# A minibinder for the toxin RelE

The target is the addiction module toxin RelE from Mesotoga.

Target sequence: MSYRISFTRLSKRQHEKLDTTVKNRIDKSFRQLVDYYDGKARERPDVKSLSGKYNGLLRMRVGDYRIIFQIRGDEFVILVVQIVKRGDAYR

Starting binder: SVLDELREILEEFYETDPEQRQAMIEGDPDQLGAALALGFAERTLGIRASNPPTDEQFELAFELKEKHEEEFERAIAEAIREGRRRDREARQ

The predicted pose of the binder on its target:
């Protein structure tokens, strides 16, 4: 079985609004993420677990963007919950 | 106001949640953003998130966060600056 990328209503709108160049870069990162969870990639993507009482979320960095997602191992789904551009205010 | 409510939640995090306190000190807006989104949704929608939250609860929380993106960004940035300041003072 192979993982697939799925979107919430929110993250689908966020993905559709991306500039073409950014969208292509993020889509390439999605393919890398799928390859990693399928066990086909050597290199781990830049992924971090988001901890605390709200477990189950992961974050991937793609340039100035952050992809928030959840792994649904029983369904082989990577559910993208949010796509957000990190602003300078967080520095 | 939304901003004031977000500030209250982040202050509660600082006082009661070591992982979020550490995120303020380290400057981790993704960690704080996820926790804040769920906390704000609980307050404004009158819900109690399950552990782990359901897919619907995540979706509602992050839709609210997007609706108030400017307030979230401002509140989180303030919390990080204040957390770092408090950490420096505690070590003097």
């Amino acid at each position: 079985m192979s993982y697939r990328i799925s979107f919430t209503r929110l993250s689908k709108r966020q993905h559709e609004k991306l500039d073409t160049t950014v969208k292509n870069r993020i889509d390439k990162s999605f393919r890398q993420l799928v390859d990693y969870y399928d066990g086909k990639a050597r290199e781990r993507p830049d992924v971090k677990s988001l901890s605390g009482k709200y477990n189950g979320l992961l974050r991937m960095r793609v340039g100035d963007y952050r992809i928030i997602f959840q792994i649904r191992g029983d369904e082989f789904v990577i559910l993208v919950v949010q796509i957000v551009k990190r602003g300078d205010a967080y520095r | 106001s939304v901003l004031d409510e977000l500030r209250e939640i982040l202050e509660e995090f600082y006082e009661t949640d070591p992982e979020q306190r550490q995120a303020m000190i380290e400057g981790d807006p993704d960690q704080l953003g996820a926790a804040l989104a769920l906390g704000f949704a609980e307050r404004t929608l009158g819900i109690r998130a399950s552990n782990p939250p359901t897919d619907e609860q995540f979706e509602l929380a992050f839709e609210l966060k997007e609706k108030h993106e400017e307030e979230f960004e401002r509140a989180i940035a303030e919390a990080i600056r204040e957390g770092r300041r408090r950490d420096r003072e505690a070590r003097q």

All structures and binding outcomes here are computed predictions, not laboratory measurements.

## The binder's helices

What happens when the first trial changes D to E at position 4 of the binder?

Predicted affinity stays about the same, so the starting design remains the baseline, the best design so far. Neither acid makes lasting contact with the target from this spot in helix 1.

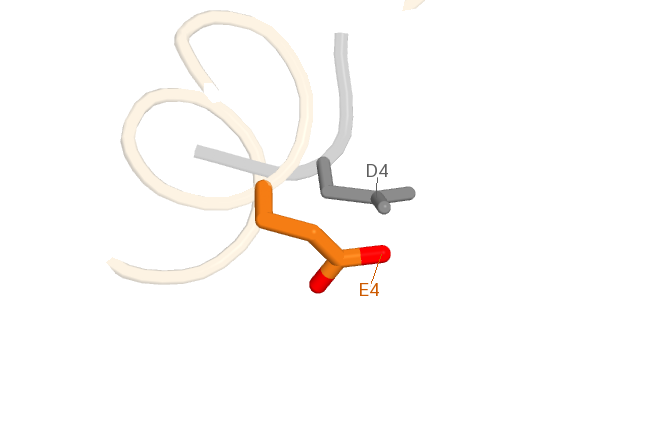
D to E at position 4, with the old side chain gray and the new one orange; target residues, blue in close-ups, are too distant to appear. Only one of the repeated predictions is pictured each time, with dashes for its possible hydrogen bonds; the discussion ignores those that don't recur across predictions.

How does A to N at position 35, in helix 3, fare?

The modelled interaction gets stronger, and the mutation joins the baseline. Alanine only grazes the target's Y54, whereas asparagine hydrogen bonds to the backbone of target S51. Binder N51 also gains a bond to the backbone of target N55. Satisfying these backbone groups probably explains the gain.

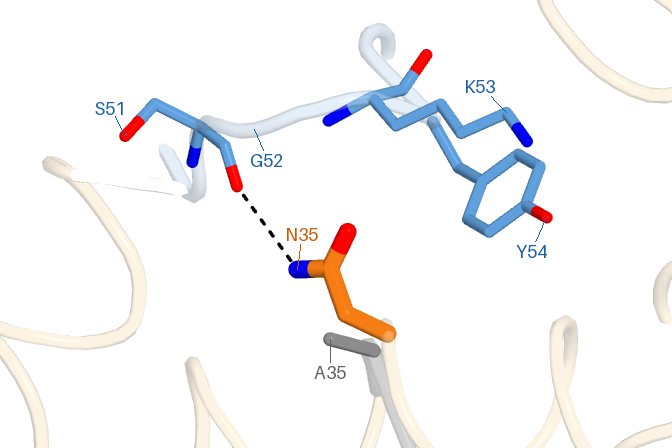
A to N at position 35, beside target S51, G52, K53 and Y54.

What about D to L at position 55, in helix 4?

Predicted affinity rises, and leucine is kept. Aspartate forms a salt bridge with target R72 and rests against L79; leucine gives up the bridge and touches both T8 and L79. A nonpolar side chain seems to suit this patch, though a new salt bridge between binder E63 and target R13 may contribute.

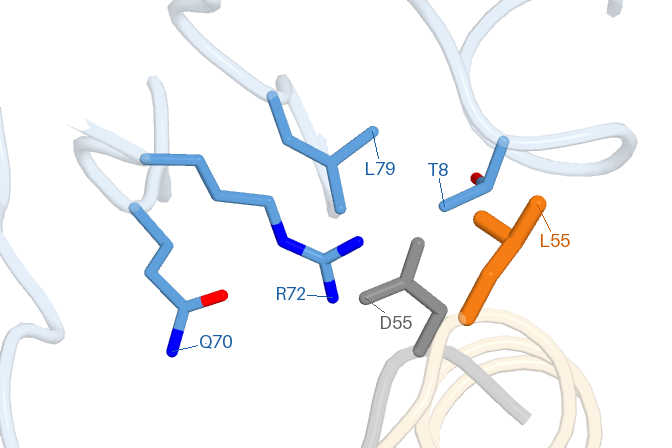
D to L at position 55, with target T8, Q70, R72 and L79.

Further along helix 4, what does E to R at position 66 do?

It scores below the baseline and is dropped. Both side chains lie against target L10, but arginine brings a positive charge close to target R13, which likely repels it. Binder E63 also loses its contact with L10.

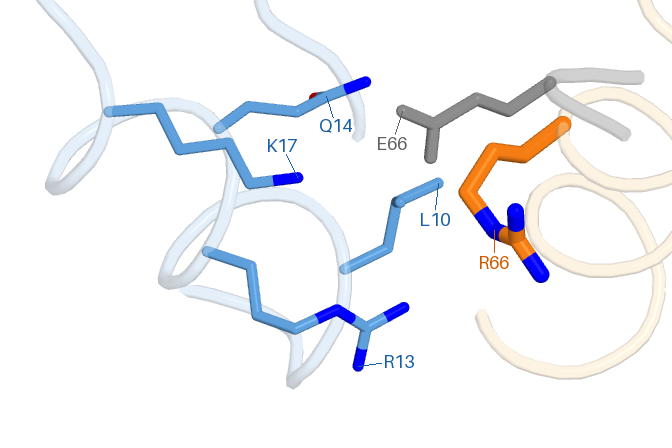
E to R at position 66, near target L10, R13, Q14 and K17.

## In and around helix 3 and its flanking loops

What comes of pairing D to W at position 30, in helix 3, with F to W at position 58, in helix 4?

Predicted affinity falls, and neither mutation is kept. Binder D30 forms salt bridges with target R59 and R66, which tryptophan trades for contacts with V84, A89 and Y90. At position 58, the larger ring still touches target L57 and V81 and now hydrogen bonds to Q70. The binder shifts, and its D28 loses a salt bridge with target K48. The lost charge pairs are a plausible cause, but the trial cannot separate the two mutations.

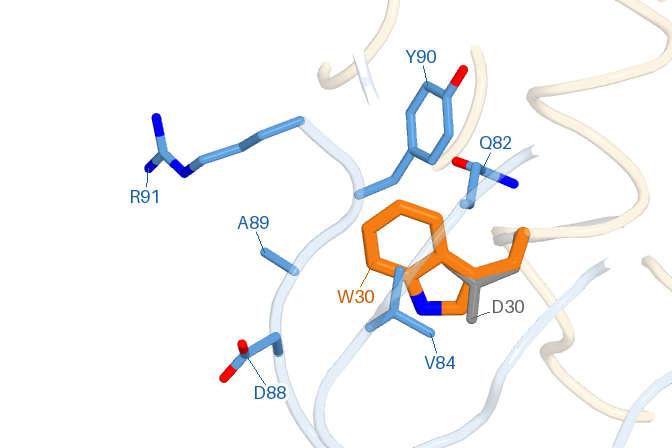
D to W at position 30, with the old binder overlaid on the new pose, near target V84, A89 and Y90.

Does M in place of P matter at the start of helix 3, in the mutation P to M at position 29?

The modelled interaction is essentially unchanged, so proline stays. Both residues lean on target Y90, and the longer side chain apparently adds little.

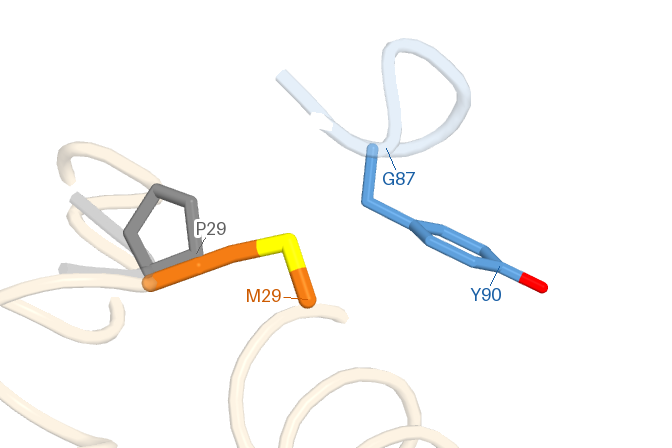
P to M at position 29, beside target G87 and Y90.

In the loop after helix 3, what is the effect of A to I at position 49?

This variant scores above the baseline and replaces it. Either residue contacts target Y54, but isoleucine offers more nonpolar surface and probably covers the ring better. Binder F58 also picks up a contact with target L79.

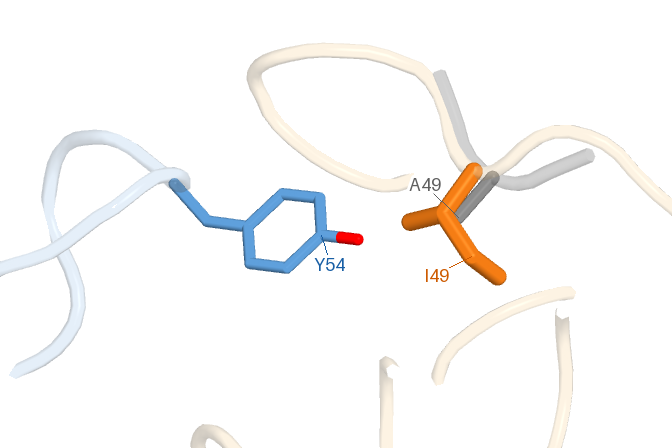
A to I at position 49, next to target Y54.

How does the same loop respond to N to Y at position 51?

Predicted affinity is lower, and asparagine stays. It hydrogen bonds to the backbone of target K53 and N55 while lying against Y54 and N55. Tyrosine bonds to and touches N55 alone, and binder P53 loses contact with target Y54. A looser fit against this target loop may account for the decline.

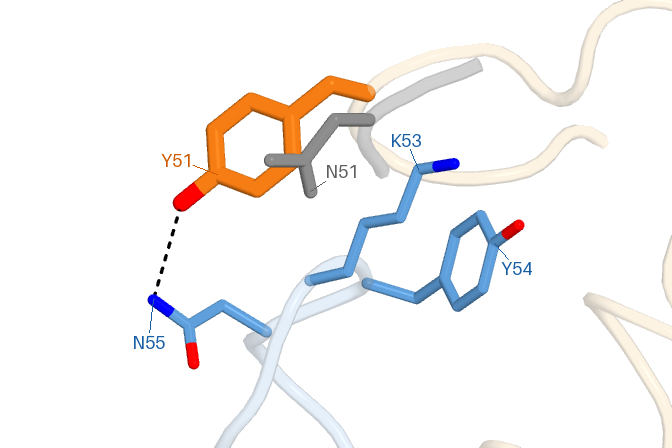
N to Y at position 51, with target K53, Y54 and N55.

What follows from D to P at position 28, in the loop before helix 3?

The modelled interaction gets much weaker, and the mutation is discarded. Aspartate's salt bridge with target K48 gives way to a proline contact with target R86. The binder moves, separating its D30 from target R59 and costing its Q31 a contact with target S51. Proline removes a charge and restricts the backbone, and either effect could unsettle this region.

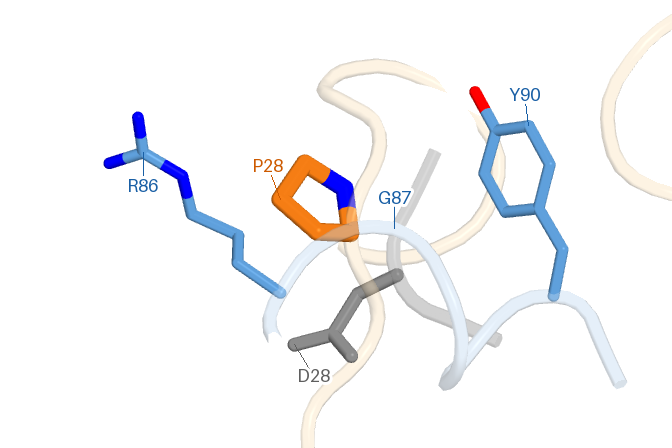
D to P at position 28, with the old binder overlaid on the new pose, near target R86, G87 and Y90.

And A to W at position 34, within helix 3?

Predicted affinity falls sharply, so alanine remains. It only brushes target L50 and L57, while tryptophan presses against L57, V81 and Q82. These added contacts do not explain the loss. The bulky ring may crowd the interface, an inference consistent with the altered contacts of binder D28, N35 and N51.

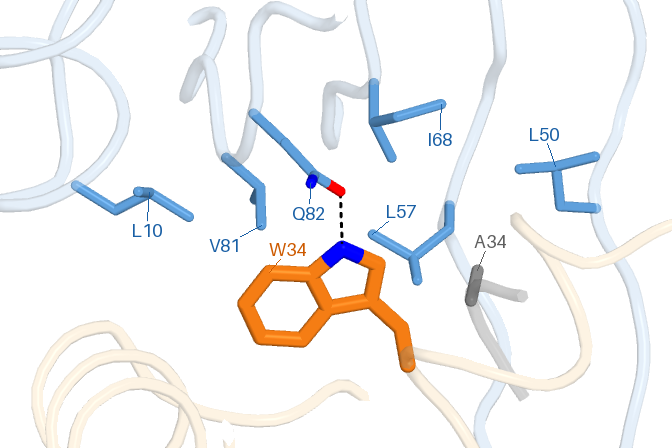
A to W at position 34, among target L50, L57, V81 and Q82.

## In and around helix 4 and the loop before it

How do P to N at position 52, in the loop, and F to L at position 58 do together?

Predicted affinity is higher, and both enter the baseline. Proline scarcely reaches target N55 and Q70, whereas asparagine hydrogen bonds to Q70, as the backbone of binder P53 now does too. Leucine keeps the contacts with target L57, Q70 and V81 but not L79. The new bonds may outweigh those that binder N51 loses to the target backbone, although neither mutation can be credited alone.

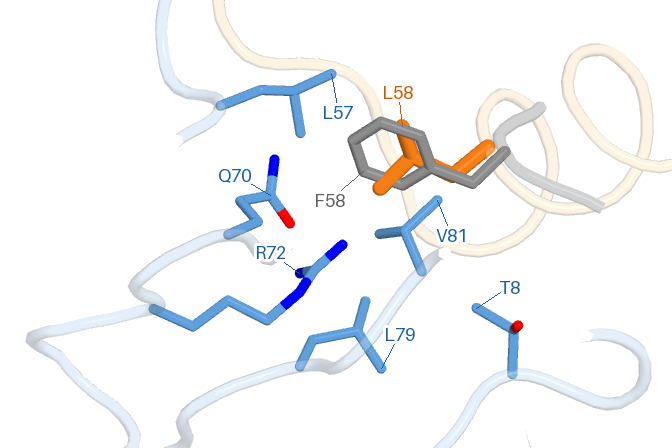
F to L at position 58, with target L57, Q70, L79 and V81.

What happens with K to V at position 65 plus I to L at position 80, both in helix 4?

The pair scores below the baseline and is set aside. Position 65 only skims target Q82 with either residue, and position 80 loses its faint touch on target Y90. Such marginal contacts offer no clear explanation.

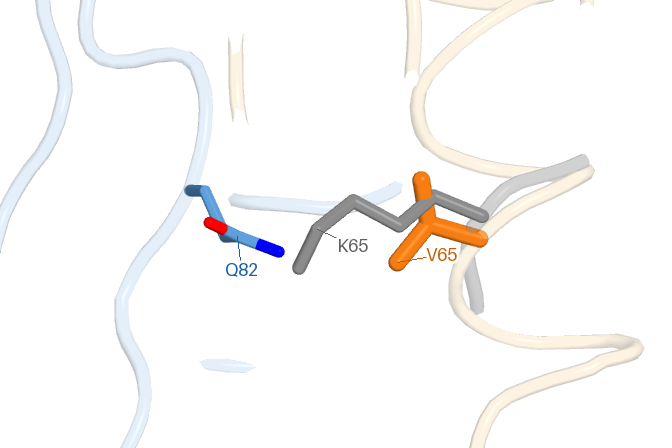
K to V at position 65, near target Q82.

What does a trial of N to I at position 35 with E to I at position 63 show?

The modelled interaction gets weaker, leaving the baseline as it is. Position 35 exchanges its hydrogen bond to the backbone of target S51 for contact with Y54. Position 63, in helix 4, exchanges its salt bridge with target R13 for contact with L10, while binder E66 takes over the bridge. Nonpolar contact seems a poor substitute at one or both sites.

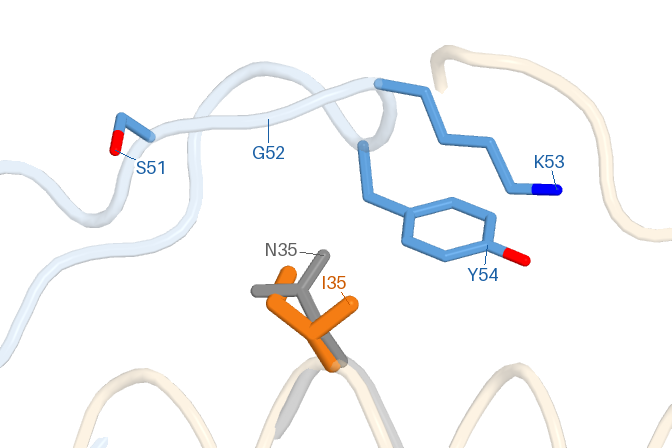
N to I at position 35, beside target S51, G52, K53 and Y54.

Does I to M at position 80 make a difference?

Predicted affinity holds about level, and the mutation is not adopted. Methionine settles against target Y90, which isoleucine hardly reaches, but the closer contact brings no evident benefit.

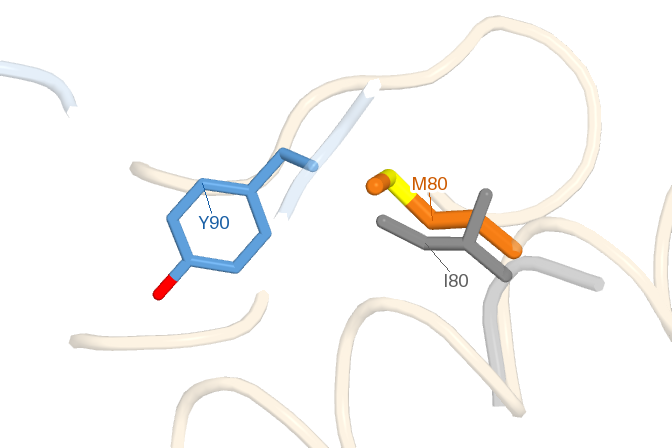
I to M at position 80, with target Y90.

What about I to L at position 80 by itself?

It scores about the same as the baseline, which keeps isoleucine. Leucine here rests on target Y90, while binder E73 loses contact with that ring. Since this mutation is neutral alone, the earlier paired loss probably comes from valine at position 65 or from the combination.

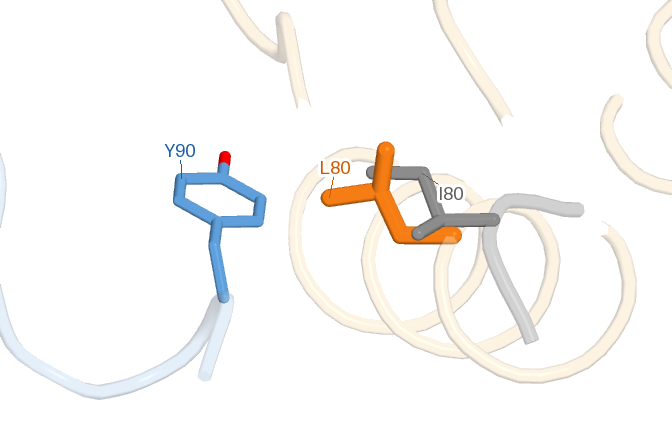
I to L at position 80, with target Y90.

Back in the loop, how does N to L at position 51 fare?

Predicted affinity barely moves, and asparagine is retained. In this baseline it only grazes target K53 through G56, so there is presumably less to lose than in the tyrosine trial. Leucine's backbone hydrogen bonds to that of target N55, while binder N52 loses its bond to target Q70, changes that may cancel.

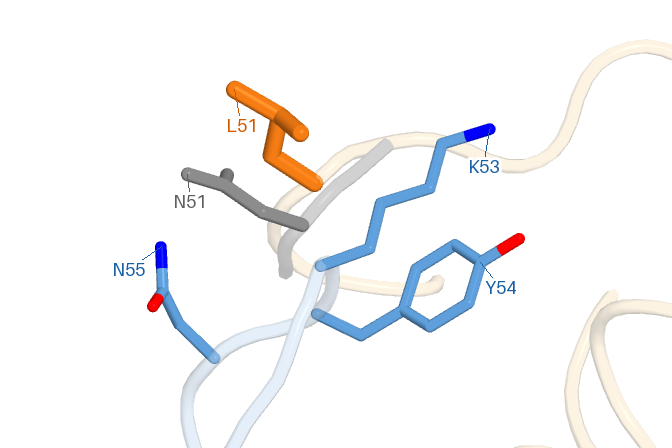
N to L at position 51, near target K53, Y54 and N55.

## The whole interface

Which design comes out best overall?

It carries A to N at position 35, A to I at position 49, P to N at position 52, D to L at position 55 and F to L at position 58. Its predicted affinity is far higher than the starting design's, and its interface is modelled with confidence.

Final binder: SVLDELREILEEFYETDPEQRQAMIEGDPDQLGANLALGFAERTLGIRISNNPTLEQLELAFELKEKHEEEFERAIAEAIREGRRRDREARQ

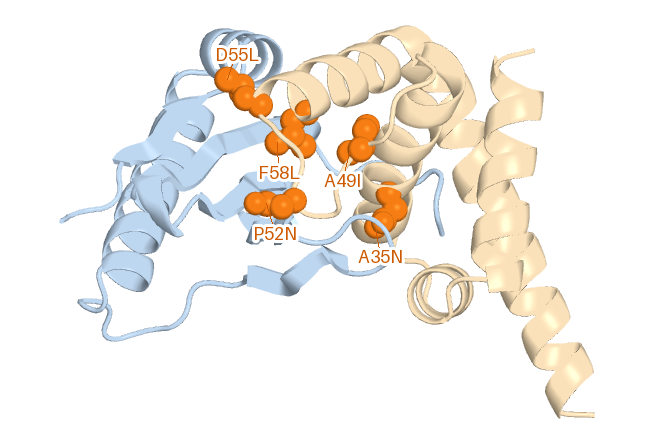
The final complex, with the target pale blue, the binder pale orange and side chains that differ from the start as orange spheres.

What does this target want from a binder?

The predictions favor acids at binder positions 28 and 30, facing target K48, R59 and R66. They also favor hydrogen bonding side chains at 31 and 35, which reach the backbone of target S51, and isoleucine over alanine at 49, against target Y54.

Along helix 4, nonpolar residues at 55, 58 and 62 cover target L57, L79 and V81, with leucine at 58 favored in combination with asparagine at 52, which bonds to target Q70. Binder glutamates at 59 and 63 pair with target R9 and R13. Binder P29, E73 and I76 surround target Y90, where the alternatives tried at 29 and 80 add nothing evident.

The predictions argue against proline at binder position 28, tryptophan at 34, tyrosine at 51 and a positive charge at 66. Less certainly, because they come from paired mutations, they disfavor tryptophans at 30 and 58, isoleucines at 35 and 63, and valine at 65.